# Shaping a nanobody against the ribonuclease P protein

We began with a 116-residue nanobody, modelled with all three of its binding loops, the CDRs, resting on a bacterial ribonuclease P protein component.

The target: MNRKYSLKKNRDIEKLIQAKHSVGNKYYAIYYQSGDLKIAVSPSRKIKSAVARNYEKRVAKEILRPLLPNLSGITMLLIIKNTVQELSFIEKKDQIEFLIKKIIKEKK

The starting binder: QVQLQESGGGLVQAGGSLRLSCAASGNIDDFFIMGWYRQAPGKEREFVAGILLERTAYADSVKGRFTISRDNAKNTVYLQMNSLKPEDTAVYYCAAWDLDERRDYWGQGTQVTVSS

Structure prediction before any mutation:
Amino acid sequence: MNRKYSLKKNRDIEKLIQAKHSVGNKYYAIYYQSGDLKIAVSPSRKIKSAVARNYEKRVAKEILRPLLPNLSGITMLLIIKNTVQELSFIEKKDQIEFLIKKIIKEKK
Amino acid sequence: QVQLQESGGGLVQAGGSLRLSCAASGNIDDFFIMGWYRQAPGKEREFVAGILLERTAYADSVKGRFTISRDNAKNTVYLQMNSLKPEDTAVYYCAAWDLDERRDYWGQGTQVTVSS
Repeated sequence: MNRKYSLKKNRDIEKLIQAKHSVGNKYYAIYYQSGDLKIAVSPSRKIKSAVARNYEKRVAKEILRPLLPNLSGITMLLIIKNTVQELSFIEKKDQIEFLIKKIIKEKK
Repeated sequence: QVQLQESGGGLVQAGGSLRLSCAASGNIDDFFIMGWYRQAPGKEREFVAGILLERTAYADSVKGRFTISRDNAKNTVYLQMNSLKPEDTAVYYCAAWDLDERRDYWGQGTQVTVSS
């Protein structure tokens, strides 16, 4: 993901933590806040294998990439829950897109 | 339901150190936001530090002096406070945000007093 879009600065993480805006389902959760477009993906530590955590992180980033144009004005952290290991790629895509739609609707 | 209990507060001289602990019980997941807030007499409660998975953030007034950490095996969050100043004197509260229930949980607070 482009360095411009990375969520690393203390101020950005602080705002996200304090805003307490979230959506989630069995498989994913998203913390979000109004701000510059910045996106991070973090797997739950309940996904025990480092290989599995890296795989799920890569999959989620691939799904998010084409959605970035719709996320202007949003800083977000997508969390991957251990239950995603039950899902196919298309099921993961559907679950993430559902949450993104909720965020876009709630932002307005 | 989540319950939070702080410990480790007390009286310390300026320049000293303290380590606060927050033991969490109940249905808590590693992706909940955990954090420390403080309230000095006559002032509003303010953010001190927060942790969300591997990410941490600090208020400008404590950055470089305080460190938040989390032990998932013990469901405990820590605040290591170094180079303490009299202006750090406050009641320190542990808080958790349950993203599934969209609900805050707060501890009872622990007093930290920094003497000059």

Numbering ran sequentially along each chain rather than by an antibody scheme. CDR1 reached from the target's Ser44–Lys46 loop to its strand residue Tyr31. CDR2 lay between target Ser42 and the helix bearing Ile13 and Glu14, while CDR3 covered target Lys20, Ser22, Tyr31 and Lys81.

Every structure and binding outcome here was computed rather than measured. Each round mutated the best design so far, which we called the template.

## Round 1: Asp29→Glu and Leu53→His

With these mutations, the predicted verdict for binding was severe impairment. Binder Asp29 had formed a salt bridge with target Lys46, and Leu53 had rested against target Ser42 and Ile79. The variant could not be placed reliably, so we had no new contacts to explain the loss.

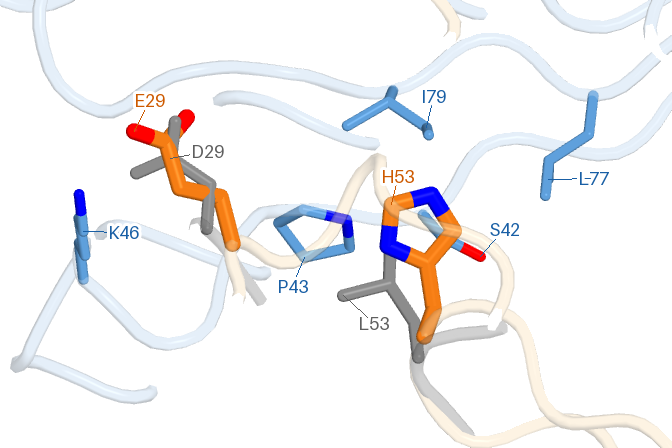
Leu53→His and Asp29→Glu overlaid on the earlier pose near target Ser42, Lys46 and Ile79, with old side chains gray, new ones orange and target residues blue. Dashes in these pictures mark polar contacts in a single prediction; only those that persist from model to model count as bonds in the text.

## Round 2: Leu53→Gly and Glu54→Asp

Introduced into the template, this CDR2 pair produced a gain in predicted binding. Gly53 gave up most of leucine's packing, but Asp54 kept the hydrogen bond to target Ser42, added one through its backbone and nestled against that serine. Binder Arg55 lost its own bond there. A flexible glycine beside a shorter acid may have let the loop settle closer. We carried both forward.

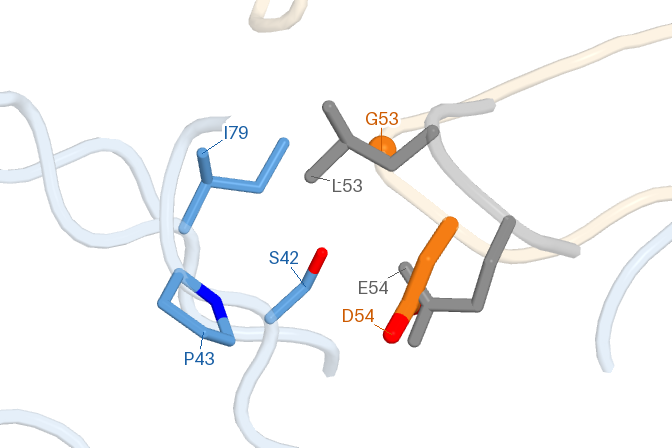
Leu53→Gly and Glu54→Asp beside target Ser42, Pro43 and Ile79.

## Round 3: Asp30→Asn and Ile33→Tyr

This CDR1 variant was predicted to bind far less avidly than the template. Asp30 had hydrogen-bonded to target Ser44 and the Arg45 backbone; in the new pose, Asn30 found no lasting partner. Position 33 kept target Ile17 but exchanged Lys20 and Tyr31 for Glu14. Either the lost charge or the bulky ring could have been responsible.

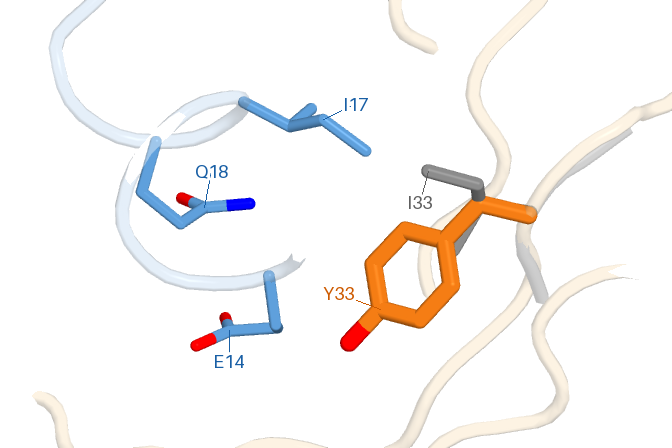
Ile33→Tyr near target Glu14, Ile17 and Gln18, with the old binder overlaid on the new pose.

## Round 4: Ile33→Met and Leu99→Pro

Assessed for binding, this variant was computed to hold the target more strongly than the template did. Met33 still lay against target Ile17 and Tyr31, losing Lys20 but adding a backbone hydrogen bond to Tyr31. In CDR3, Leu99 had leaned on target Ser22 and Tyr31; Pro99 bonded to Ser22 through its backbone and covered Ala29 and Tyr31. Binder Arg102 also gained a salt bridge to target Glu106. Proline may have steadied the loop, though we could not separate the two mutations. Both joined the template.

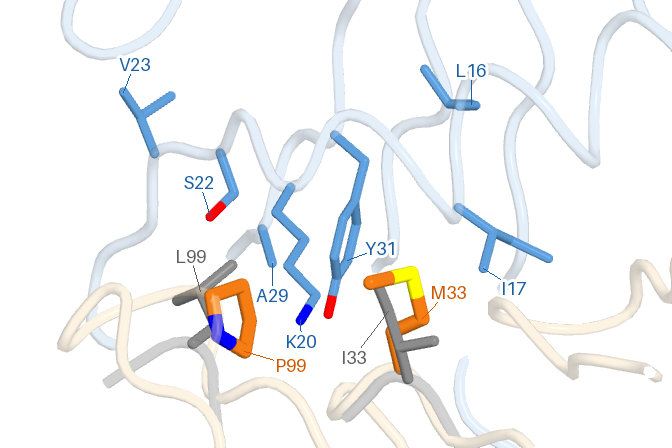
Leu99→Pro and Ile33→Met among target Ile17, Ser22, Ala29 and Tyr31.

## Round 5: Asp54→Glu and Pro99→Phe

Given these mutations, the variant was expected to fall far short of the template. Phe99 kept proline's contacts and also reached target Lys81, but Glu54 only grazed target Ser42, losing aspartate's hydrogen bonds. That loss was a plausible cause, although a looser CDR3 might have contributed.

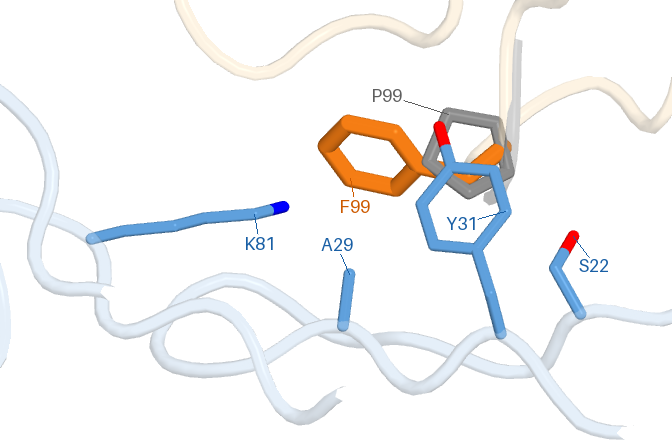
Pro99→Phe beside target Ser22, Ala29, Tyr31 and Lys81.

## Round 6: Phe31→Tyr and Thr56→Ala

These mutations were expected to leave affinity essentially intact, and the template stayed. Like phenylalanine, the binder's new tyrosine lay on target Ile79 and Lys81 and bonded through its backbone to target Tyr31. Position 56 only brushed the target helix with either side chain.

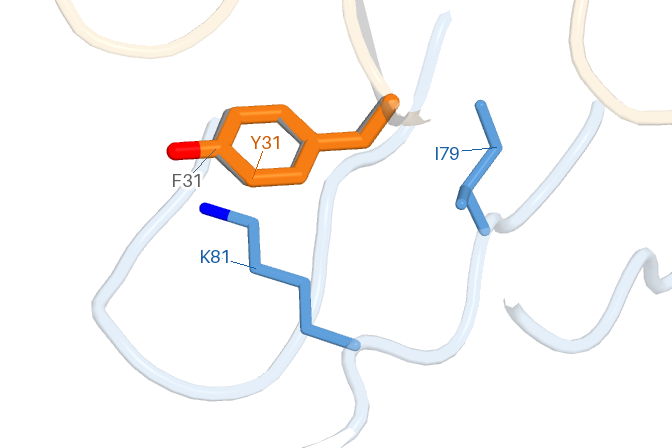
Phe31→Tyr against target Ile79 and Lys81.

## Round 7: Phe32→Ile and Leu52→Arg

Here the computed verdict was a large impairment of binding. Binder Leu52 had occupied a hydrophobic patch of target Leu16, Ile17, Tyr31 and Leu77. Arg52 instead paired with target Glu14 in a different pose, and position 32 lost its faint touch on target Tyr31. The patch probably could not accommodate a charge.

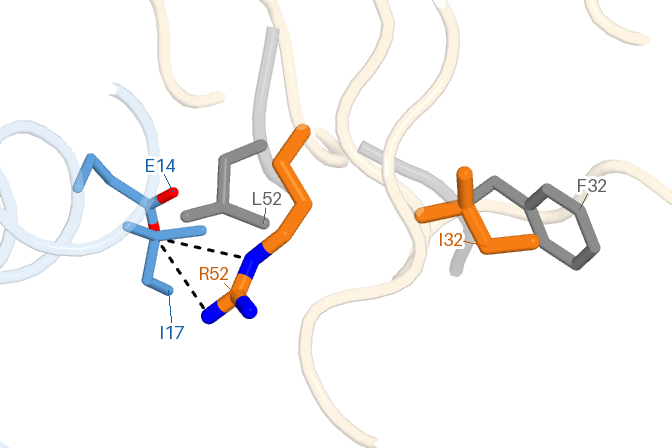
Leu52→Arg and Phe32→Ile with target Glu14 and Ile17, the old binder overlaid on the new pose.

## Round 8: Phe31→Trp and Leu52→Trp

Placed in the template, the two tryptophans produced a large loss in modelled binding. Both positions left target Tyr31, with Trp31 moving toward the target's Ser42–Arg45 stretch and Trp52 onto its Ile13, Leu77 and Ile79. In the shifted pose, binder Asp29 and Asp30 lost target Lys46 and Ser44, respectively. One or both rings seemed too large for the original fit.

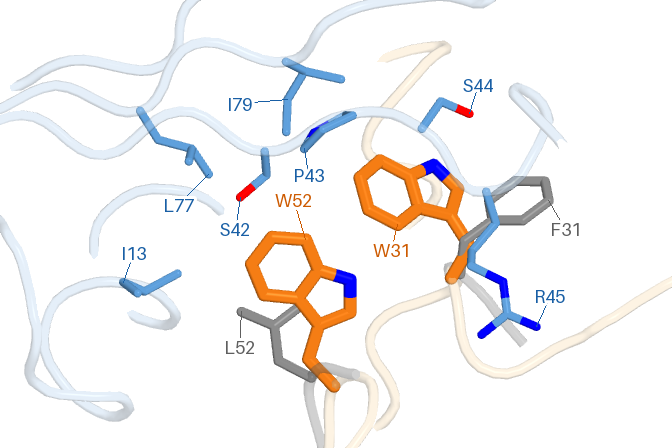
Phe31→Trp and Leu52→Trp near target Ile13, Ser42, Leu77 and Ile79, with the old binder overlaid on the new pose.

## Round 9: Asp29→Phe and Trp97→Tyr

This variant was predicted to bind about as well as the template, which we kept. Phe29 surrendered the salt bridge to target Lys46. Tyr97 preserved tryptophan's contacts with target Lys20, Ser22 and Tyr31 and added a hydrogen bond to the Lys20 backbone. Either the bridge mattered little or the changes cancelled.

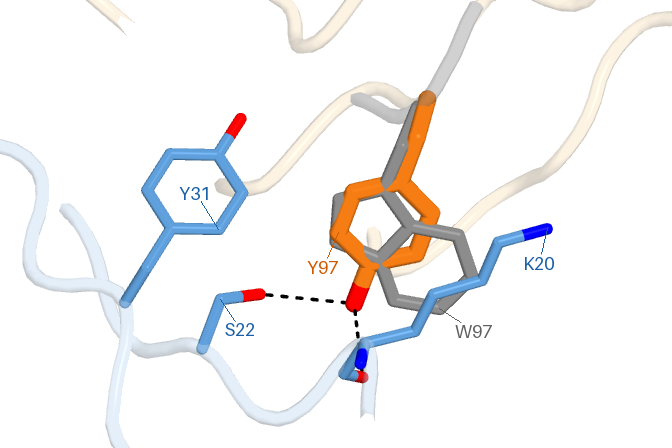
Trp97→Tyr beside target Lys20, Ser22 and Tyr31.

## Round 10: Asp30→Tyr and Asp54→Glu

When binding was computed, this variant came out weaker than the template. Tyr30 traded hydrogen bonds with target Ser44 and Arg45 for broader packing and a bond to the Ile80 backbone. Glu54 again scarcely reached target Ser42. Binder Arg55 regained its bond to that serine, but the new contacts apparently did not compensate.

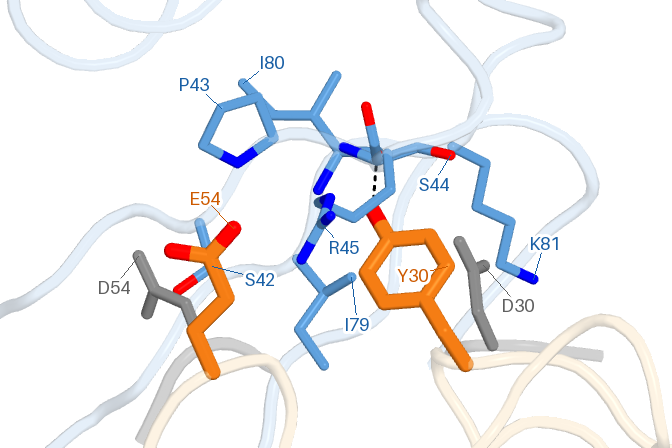
Asp30→Tyr and Asp54→Glu near target Ser42, Ser44, Arg45 and Ile80.

## Round 11: Phe31→Met and Arg102→Pro

With this pair, binding was expected to fall short of the template's. Met31 retained phenylalanine's contacts, whereas Pro102 lost arginine's salt bridge to target Glu106 and its hydrogen bond to the Ser22 backbone. That pointed toward position 102 without isolating it.

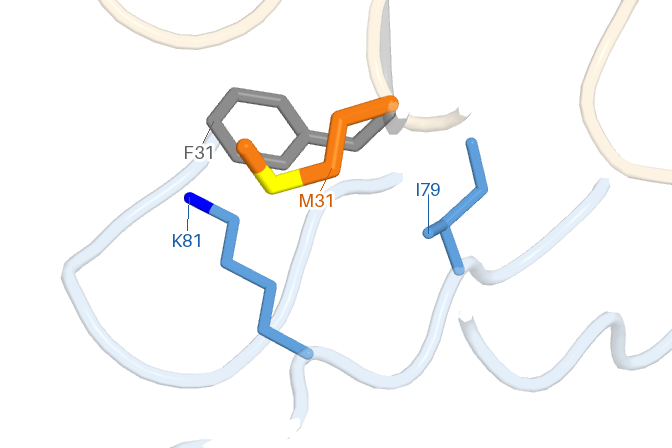
Phe31→Met against target Ile79 and Lys81.

## Round 12: Tyr58→Ser and Ala59→Asn

These CDR2 mutations were expected to leave affinity much as it was, and neither was kept. Position 58 bonded to target Asn10 through its backbone, which serine could supply too. Position 59 remained at the fringe of target Glu14.

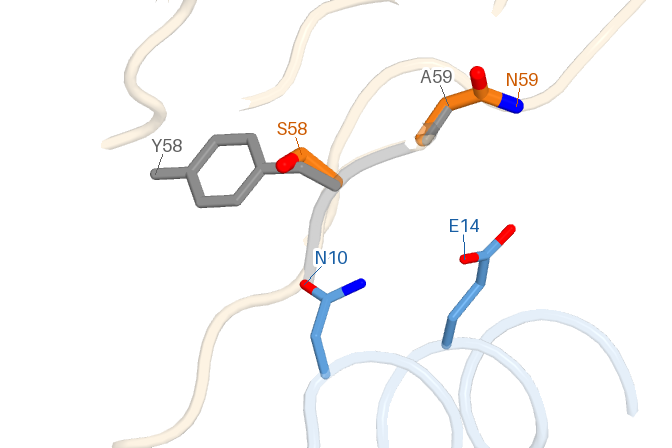
Tyr58→Ser and Ala59→Asn near target Asn10 and Glu14.

## Round 13: Leu52→Met and Tyr58→Arg

The predicted verdict for binding was no appreciable change, so the template stood. Met52, nonpolar and close to leucine in size, covered the same hydrophobic patch. Arg58 maintained the backbone bond to target Asn10.

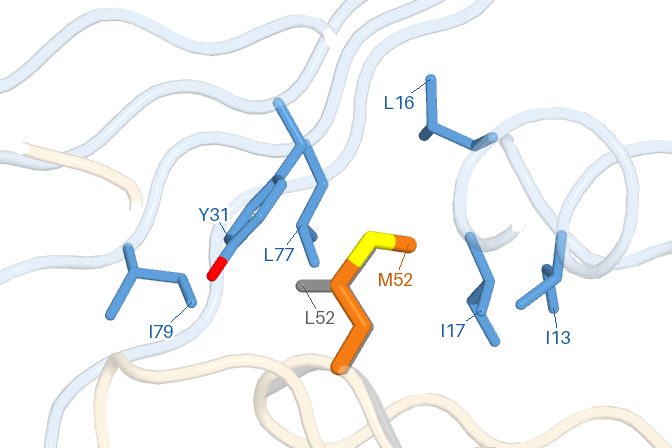
Leu52→Met among target Leu16, Ile17, Tyr31 and Leu77.

## Round 14: Thr56→Ile and Asp104→Tyr

Added to the template, these mutations produced no clear change in predicted binding and were set aside. Position 56 stayed peripheral. Tyr104 replaced a salt bridge to target Lys20 with packing against that lysine, perhaps an even exchange.

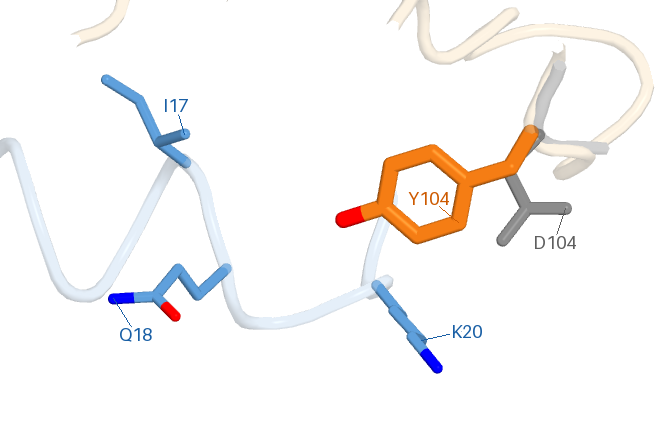
Asp104→Tyr near target Ile17, Gln18 and Lys20.

## Round 15: Leu52→Asp and Tyr58→Phe

This variant was predicted to bind much less avidly than the template. Asp52 abandoned the hydrophobic patch for a salt bridge with target Arg45. As the pose shifted, binder Phe58 lost target Asn10, and binder Asp30 lost its hold on the target loop. Since position 58 had tolerated varied replacements, the charge at 52 was the likelier cause.

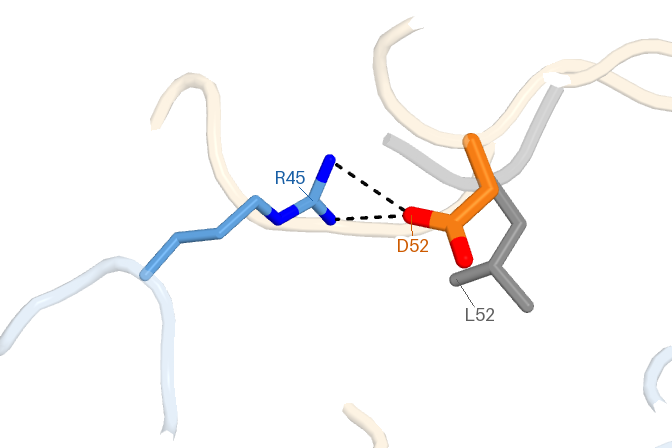
Leu52→Asp beside target Arg45, with the old binder overlaid on the new pose.

## Round 16: Phe32→Leu and Ala57→Pro

Given this pair, the variant was expected to trail the template by a wide margin. Binder Ala57 had sat against target Ile13 and Glu14, while Phe32 had only skimmed target Tyr31. Proline might have distorted CDR2, but with no trustworthy pose, contacts could not settle the question.

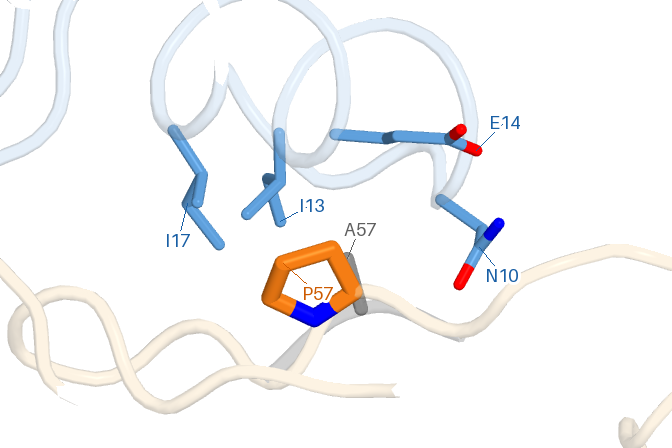
Ala57→Pro overlaid on the earlier pose near target Asn10, Ile13, Glu14 and Ile17.

## Round 17: Tyr58→Val and Asp100→Glu

These mutations were expected to leave affinity roughly intact, and the template remained. Val58 kept the backbone bond to target Asn10. Glu100 preserved the salt bridge to target Lys81 and the packing on Gly24, and its longer side chain also reached Asn25.

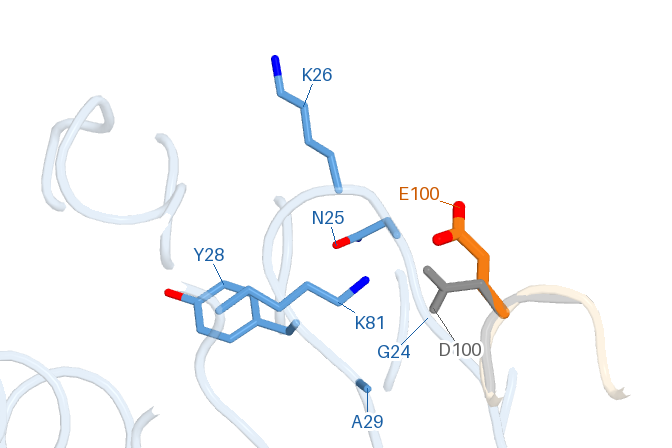
Asp100→Glu near target Gly24, Asn25 and Lys81.

## The resulting design and what the predictions favored

The best design came from round 4. It carried Ile33→Met, Leu53→Gly, Glu54→Asp and Leu99→Pro, and was predicted to bind far better than the start.

Its sequence: QVQLQESGGGLVQAGGSLRLSCAASGNIDDFFMMGWYRQAPGKEREFVAGILGDRTAYADSVKGRFTISRDNAKNTVYLQMNSLKPEDTAVYYCAAWDPDERRDYWGQGTQVTVSS

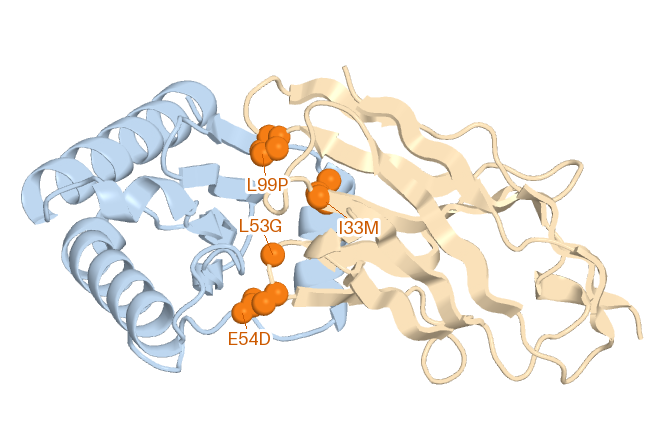
The whole final complex, with the target pale blue, the binder pale orange and side chains that differ from the start as orange spheres.

So what did this target want? The predictions favored nonpolar cover around its Tyr31, supplied by binder Met33, Pro99, an aromatic at 97, and leucine or methionine at 52. At binder position 31, phenylalanine or tyrosine suited target Ile79 and Lys81.

Around that core, they favored polar anchors: Asp54, beside Gly53, on target Ser42; Asp30 on target Ser44 and Arg45; an acid at 100 for target Lys81; and Arg102 for target Ser22 and Glu106. Binder positions 56 and 58 tolerated variety, probably because their side chains contributed little.

Mutations always came in pairs, so individual preferences remained inferences. With that caution, the predictions argued against charge at binder position 52, oversized rings in the core, proline at 57 or 102, and replacing the aspartates at 30 and 54.